The Rap1a immunity protein domain-containing protein from Enterobacterales poses a mixed chemical problem. The site considered here places nonpolar side chains among charged ones, beside a lysine-tipped tail, so a nanobody must cover greasy surface while compensating polar groups for the water they lose.

Target sequence: MGFTMKKTLALFSALIPLYSVAGFYNGNDLDYWASSLSKSNKGLPLTASNESDASAFQGYVAGVYDTGEGVLFCPPERSALKQMTDIVTDYLIKHPEKRNAQGADLVSIALSEKFPCKK

Starting nanobody, numbered sequentially along the chain: QVQLVESGGGSVQAGGSLRLSCAASGSTDVIQIMAWFRQAPGKGREGVAVIDRGIHYADAVKGRFTISQDNAKNTLYLQMNSLKPEDTAMYYCAALPGLLLSPGYFNPVLYKYWGQGTQVTVSS

Modelled complex:
């Protein structure tokens, strides 16, 4: 009974992209949406497109918040979404040079800088 | 608020080793990510190694470079072994006071604090 070497297993090393976190949206998308939420907060008239964009920004920030709270950033108990969107809006305004980065990274940095977790 | 000062650069023959240090001072308790970047002449700044909640290396340096830190001394290190001429660059220490949700840690635009750099030259 001979040993058979009939199966050759090719090992493929999958290269994990180091820079490519594509995501659906970047800081420019978020900044555009945030301008519509700012109009809403000021009581300015909104088009249907403005209302959609404001809701997209709120939803996006809320999604990152729910994923990262207690792990990436530690805001006070029962923090309001408006406070979080205000913080992210301010960060985007102050850092136009960063807006080509992925939106989730920018939200995470903005919130974790303001609300670091205890080390 | 945070100052970063690199040291340990110099000239070395191919196959040699260098150890870079980055001393952090000021409000260092806000730092959550530290990294080494490098910039070769005529090229953009590229990530080399990062410490966040884990350790990450660029493929070009994996197995040759080791990042570490001494929290008691607020010092970041880069041990560079088996150096090649293509490792010739200005090496920068960088720090970020936030954490990332995604693996964007090699994007230099996200880092808030930078050192002045230390030159590494590897001759063939």
């Amino acid at each position: 009974m001979g040993f058979t070497m009939k199966k050759t297993l090719a090992l493929f090393s999958a290269l994990i992209p180091l820079y490519s976190v594509a995501g659906f949206y970047n800081g420019n998308d978020l900044d555009y949406w945030a301008s519509s939420l700012s109009k809403s907060n000021k009581g300015l008239p909104l088009t249907a497109s403005n209302e959609s964009d404001a809701s997209a920004f709120q939803g996006y920030v809320a999604g990152v918040y729910d994923t990262g709270e207690g792990v990436l950033f530690c805001p006070p108990e029962r923090s309001a979404l408006k406070q979080m969107t205000d913080i992210v809006t301010d960060y985007l305004i102050k850092h136009p040079e960063k807006r080509n980065a992925q939106g989730a990274d920018l939200v995470s940095i903005a919130l974790s800088e303001k609300f670091p977790c205890k080390k | 608020q945070v100052q970063l000062v690199e040291s340990g650069g110099g000239s070395v023959q191919a196959g040699g080793s260098l150890r870079l240090s980055c001393a952090a001072s000021g409000s260092t308790d806000v730092i959550q990510i530290m990294a080494w970047f490098r910039q070769a002449p005529g090229k953009g700044r590229e990530g080399v190694a990062v410490i966040d909640r884990g350790i990450h290396y660029a493929d070009a340096v994996k197995g040759r470079f080791t990042i570490s830190q001494d929290n008691a001394k607020n010092t970041l290190y880069l041990q560079m072994n088996s150096l090649k001429p293509e490792d010739t660059a200005m090496y920068y220490c960088a720090a970020l006071p936030g954490l990332l949700l995604s693996p964007g840690y090699f994007n230099p635009v996200l880092y808030k604090y930078w050192g002045q750099g230390t030159q590494v030259t590897v001759s063939s």

All structures and effects described here are predictions, and none rests on a binding measurement. At the start, the binder's CDR3 loop lies against the target helix bearing Asp105 and Ile109, while CDR1 reaches the tail. Each variant is compared with the best design so far, called the parent sequence.

What happens on changing binder Ile31 to Gln? The variant ranks better and becomes the parent sequence. Ile31, in CDR1, made a backbone hydrogen bond to target Lys119. Gln31 instead packs against target Cys117, pairs with its backbone, and hydrogen-bonds through its side chain to the backbone of target Val71. That last bond, impossible for an isoleucine side chain, probably helps anchor the loop. Nearby, binder Thr28 gains a backbone hydrogen bond to Lys119 and binder Asp29 a salt bridge to target Lys118, although binder Pro97 leaves target Glu113.

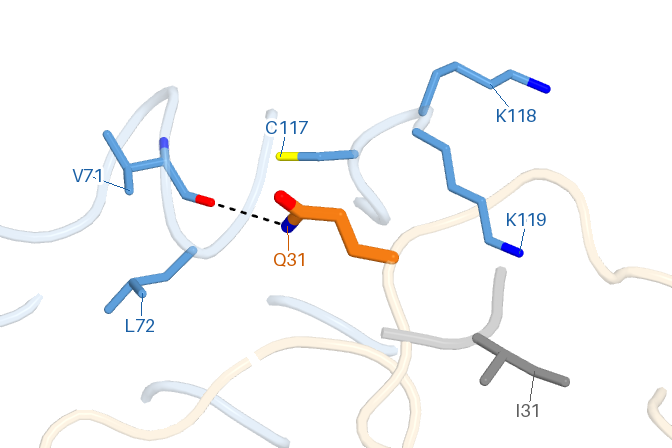
Ile31 to Gln near target Val71, Cys117 and Lys119, with the old binder laid onto the new pose (old side chain gray, new orange, target residues blue). Throughout, dashed lines are the polar contacts of just the one model drawn; the text goes by what most predictions agree on, which may be fewer bonds.

How does the neighboring mutation, Val30 to Asp, fare? It ranks far worse. Val30 rested against target Pro116, whereas the variant has no reliable predicted pose. A carboxylate is probably a poor partner for the nonpolar proline ring, even with lysines nearby.

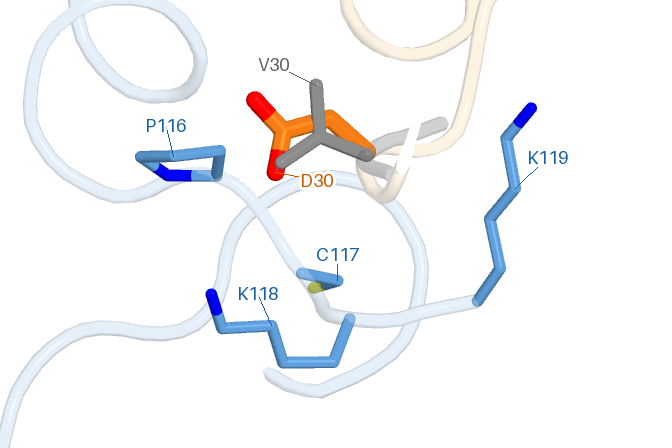
Val30 to Asp beside target Pro116 through Lys119.

What about binder Asp29 to Glu together with Phe106 to Gly? The pair underperforms in silico. Glu29 keeps the backbone pairing with target Lys119 but loses the salt bridge to Lys118, and Gly106 gives up a faint contact with target Tyr19. Binder Leu101 also loses its hold on target Ala104 and Asp105. The longer acid or a more flexible CDR3 could be responsible, and the two cannot be separated.

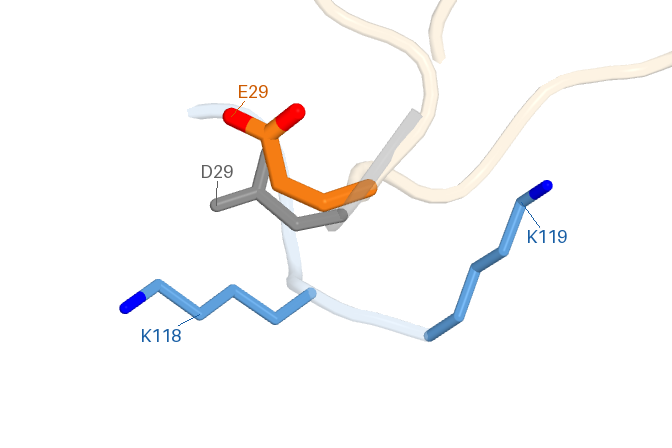
Asp29 to Glu beside target Lys118 and Lys119.

How does binder Gln31 to Tyr compare? It underperforms by a wide margin, and the nanobody cannot be placed with confidence. A bulky, rigid ring probably cannot reproduce glutamine's fit between target Val71 and Cys117, despite carrying a hydroxyl.

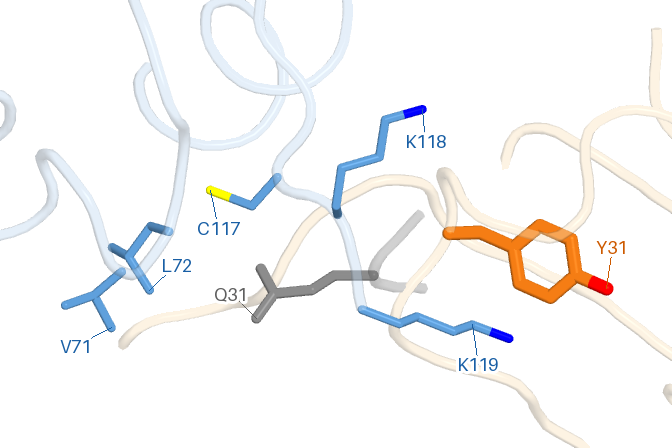
Gln31 to Tyr, laid onto the parent's pose, near target Val71 and Cys117.

What does Asn107 to Asp do in CDR3? The ranking is about the same, so the parent sequence stays. Asn107 lay against target Tyr19, while Asp107 has no steady partner, suggesting that this contact contributes little.

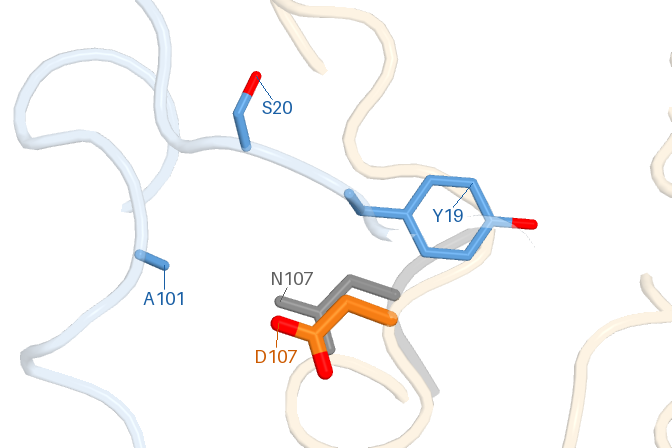
Asn107 to Asp near target Tyr19, Ser20 and Ala101.

And binder Phe106 to Pro? This variant ranks far worse. Phe106 only grazed target Tyr19, so its contacts do not explain why no dependable pose emerges. Proline restricts the backbone and removes an amide hydrogen, which may distort CDR3.

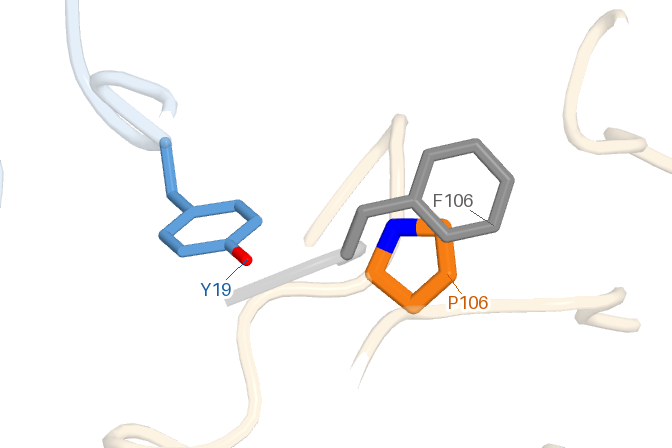
Phe106 to Pro, laid onto the parent's pose, beside target Tyr19.

What follows from combining Val30 to Gln and Gly104 to Arg in the binder? The combination ranks worse. Gln30 still lies against target Pro116. Gly104 brushed target Asp105, and Arg104 adds only glancing contacts with target Val21 and Ala22. Meanwhile, binder Leu101 loses its packing with target Ala104 and its backbone hydrogen bond to Asp105. Arginine may displace the loop, but neither mutation is tested alone.

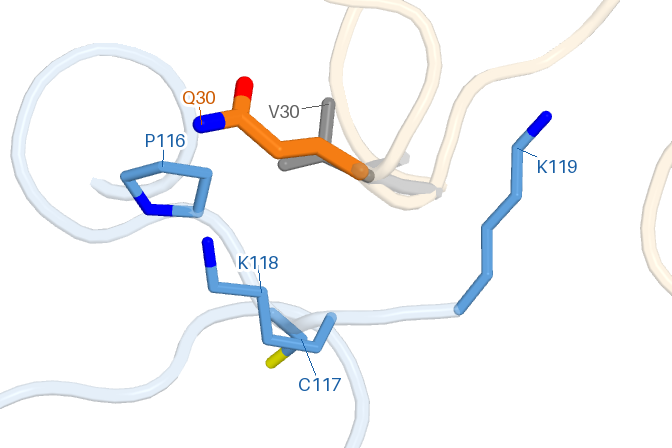
Val30 to Gln beside target Pro116 through Lys119.

How does binder Leu100 to Arg perform? It falls far below the parent sequence. Leu100 covered target Asp105 and Ile109, and with arginine the pose becomes uncertain. Although arginine could in principle pair with the aspartate, this patch appears to prefer compact nonpolar packing.

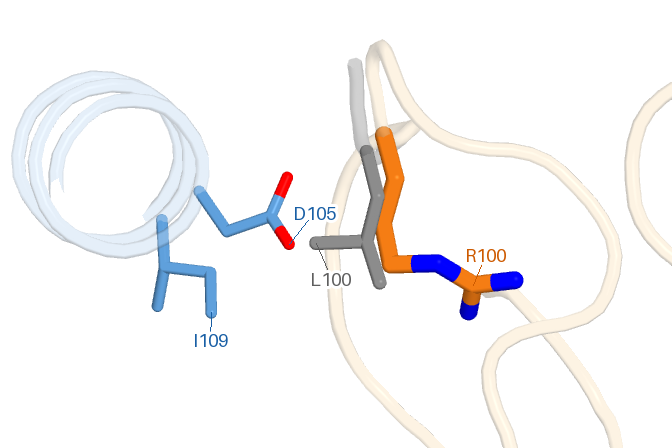
Leu100 to Arg, laid onto the parent's pose, near target Asp105 and Ile109.

What is the effect of binder Thr28 to Ser plus Leu96 to Val? Together they underperform severely in silico. Thr28 made a backbone hydrogen bond to target Lys119 and Leu96 met target Ile109, but the variant yields no trustworthy pose. Valine may be too short to reach, or serine may loosen CDR1, and either could account for the result.

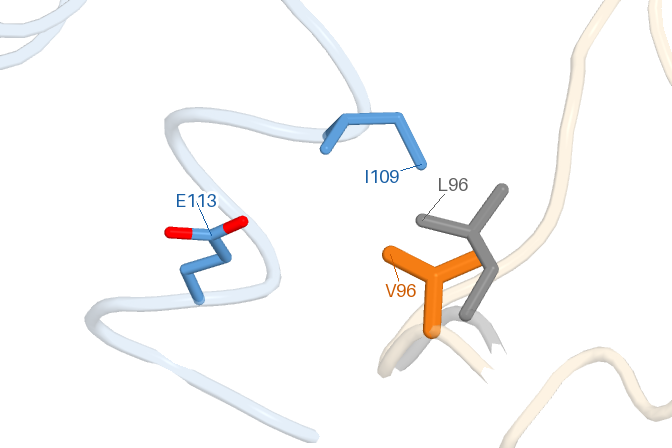
Leu96 to Val near target Ile109 and Glu113.

Where does binder Leu99 to Asp land? It ranks far worse. Leu99 packed against target Leu72 and made a backbone hydrogen bond to target Ser108. No convincing pose remains, plausibly because burying a charge against leucine costs hydration and offers nothing in return.

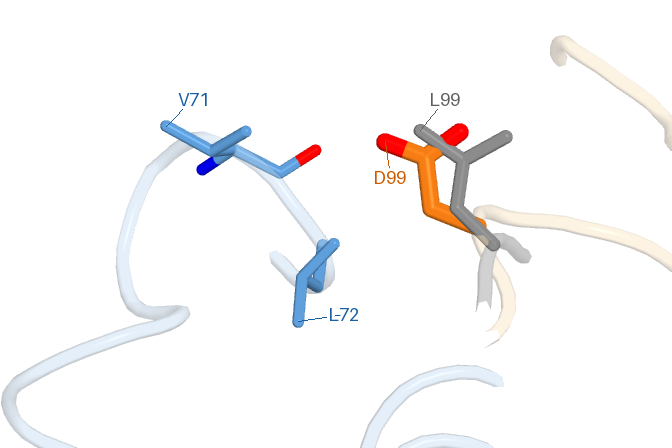
Leu99 to Asp, laid onto the parent's pose, beside target Val71 and Leu72.

What comes of binder Pro108 to Val? It ranks about level with the parent sequence and is not kept. Proline's contact with target Tyr19 disappears without a steady replacement, again suggesting that this edge of the site matters little.

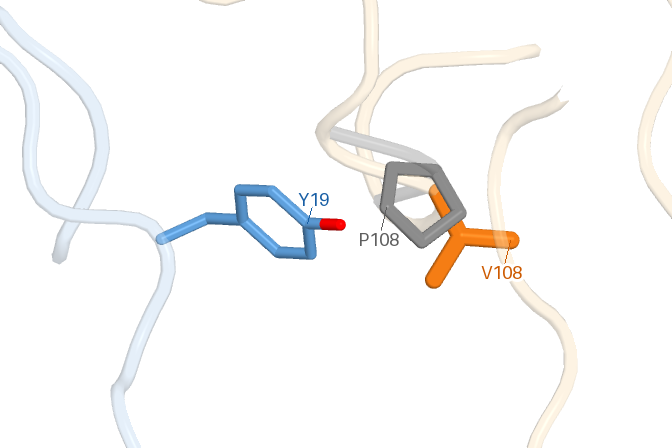
Pro108 to Val beside target Tyr19.

How does binder Gln31 to Phe fare? It underperforms heavily. Glutamine's links to target Val71 and Cys117 vanish, and Phe31 finds no lasting contact. Binder Asp29 also loses its backbone pairing with target Lys119, and binder Val30 leaves target Pro116. Taken with isoleucine and tyrosine, this suggests that glutamine's slender amide helps seat CDR1.

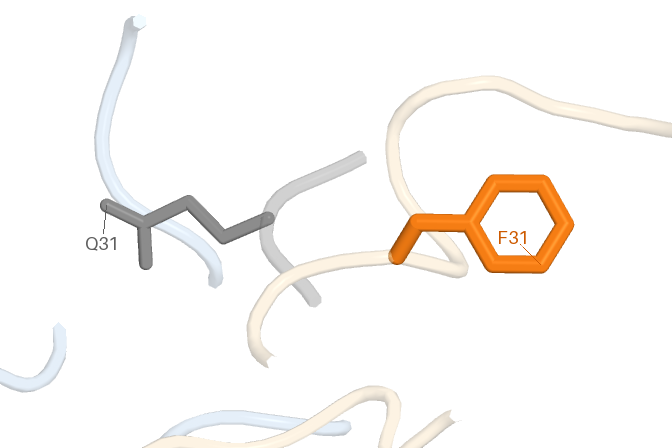
Gln31 to Phe, with the old binder laid onto the new pose.

What if binder Asn107 to Asp is paired with Leu110 to Trp? This variant outperforms the parent sequence in silico, and both mutations carry forward. Leu110 touched target Ala101 and Ile109, and Trp110 keeps both while reaching target Lys98, Asp105 and Leu106. Position 107 loses its contact with target Tyr19, and binder Lys112 its salt bridge to target Glu113. Since Asn107 to Asp alone was neutral, the gain probably comes from the broad indole ring covering more of the target.

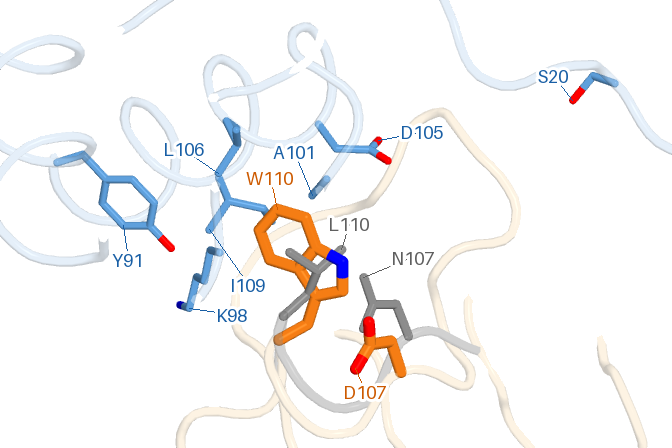
Leu110 to Trp and Asn107 to Asp near target Lys98, Ala101, Asp105, Leu106 and Ile109.

What does binder Val109 to Ser do next door? It ranks worse. Valine lay against target Lys98, which serine only skims. Lysine has a long hydrocarbon stem, and a small polar side chain probably covers it less well.

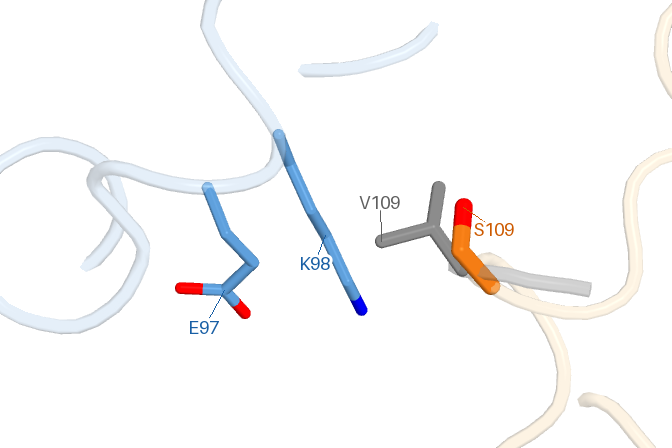
Val109 to Ser beside target Glu97 and Lys98.

How does binder Leu101 to Ile compare? It ranks better and is kept. Ile101 preserves the packing against target Leu72 and Ala104 and the backbone hydrogen bond to Asp105, while adding contact with target Ser108. Binder Ser102 also gains contact with target Val21. Branching closer to the backbone seems to improve the fit without changing size.

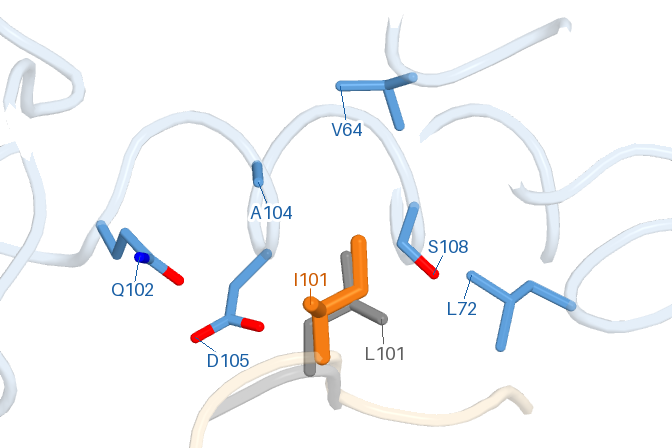
Leu101 to Ile near target Leu72, Ala104, Asp105 and Ser108.

The best design carries Ile31 to Gln, Leu101 to Ile, Asn107 to Asp and Leu110 to Trp. It ranks far better than the start and has a confidently predicted interface. In this model, binder Asp107 touches target Tyr19 and binder Lys112 again pairs with target Glu113, so their earlier losses need not be lasting.

Final sequence: QVQLVESGGGSVQAGGSLRLSCAASGSTDVQQIMAWFRQAPGKGREGVAVIDRGIHYADAVKGRFTISQDNAKNTLYLQMNSLKPEDTAMYYCAALPGLLISPGYFDPVWYKYWGQGTQVTVSS

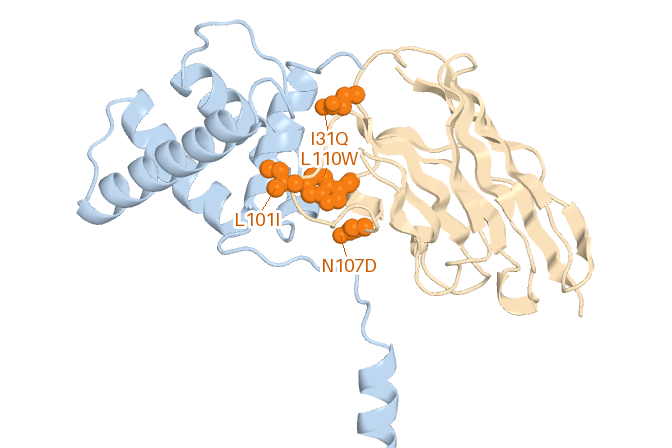
The final complex, with the target pale blue, the binder pale orange and the side chains that differ from the start as orange spheres.

The predictions favor a binder with a nonpolar CDR3 core: Leu96 and Leu100 against target Ile109, Leu99 and Ile101 against target Leu72, Val109 along target Lys98, and a broad Trp110 across the helix. Binder Ser102 supplies a polar partner for target Asp105. In CDR1, they favor Gln31 bonding to the target backbone and Val30 against target Pro116. Binder positions 107 and 108 tolerate the changes tried.

They disfavor aspartate at binder positions 30 and 99, arginine at 100, aromatic rings at 31, proline at 106 and serine at 109. The mutations at 28, 29, 96 and 104 also warrant caution, although each was tested only as part of a pair.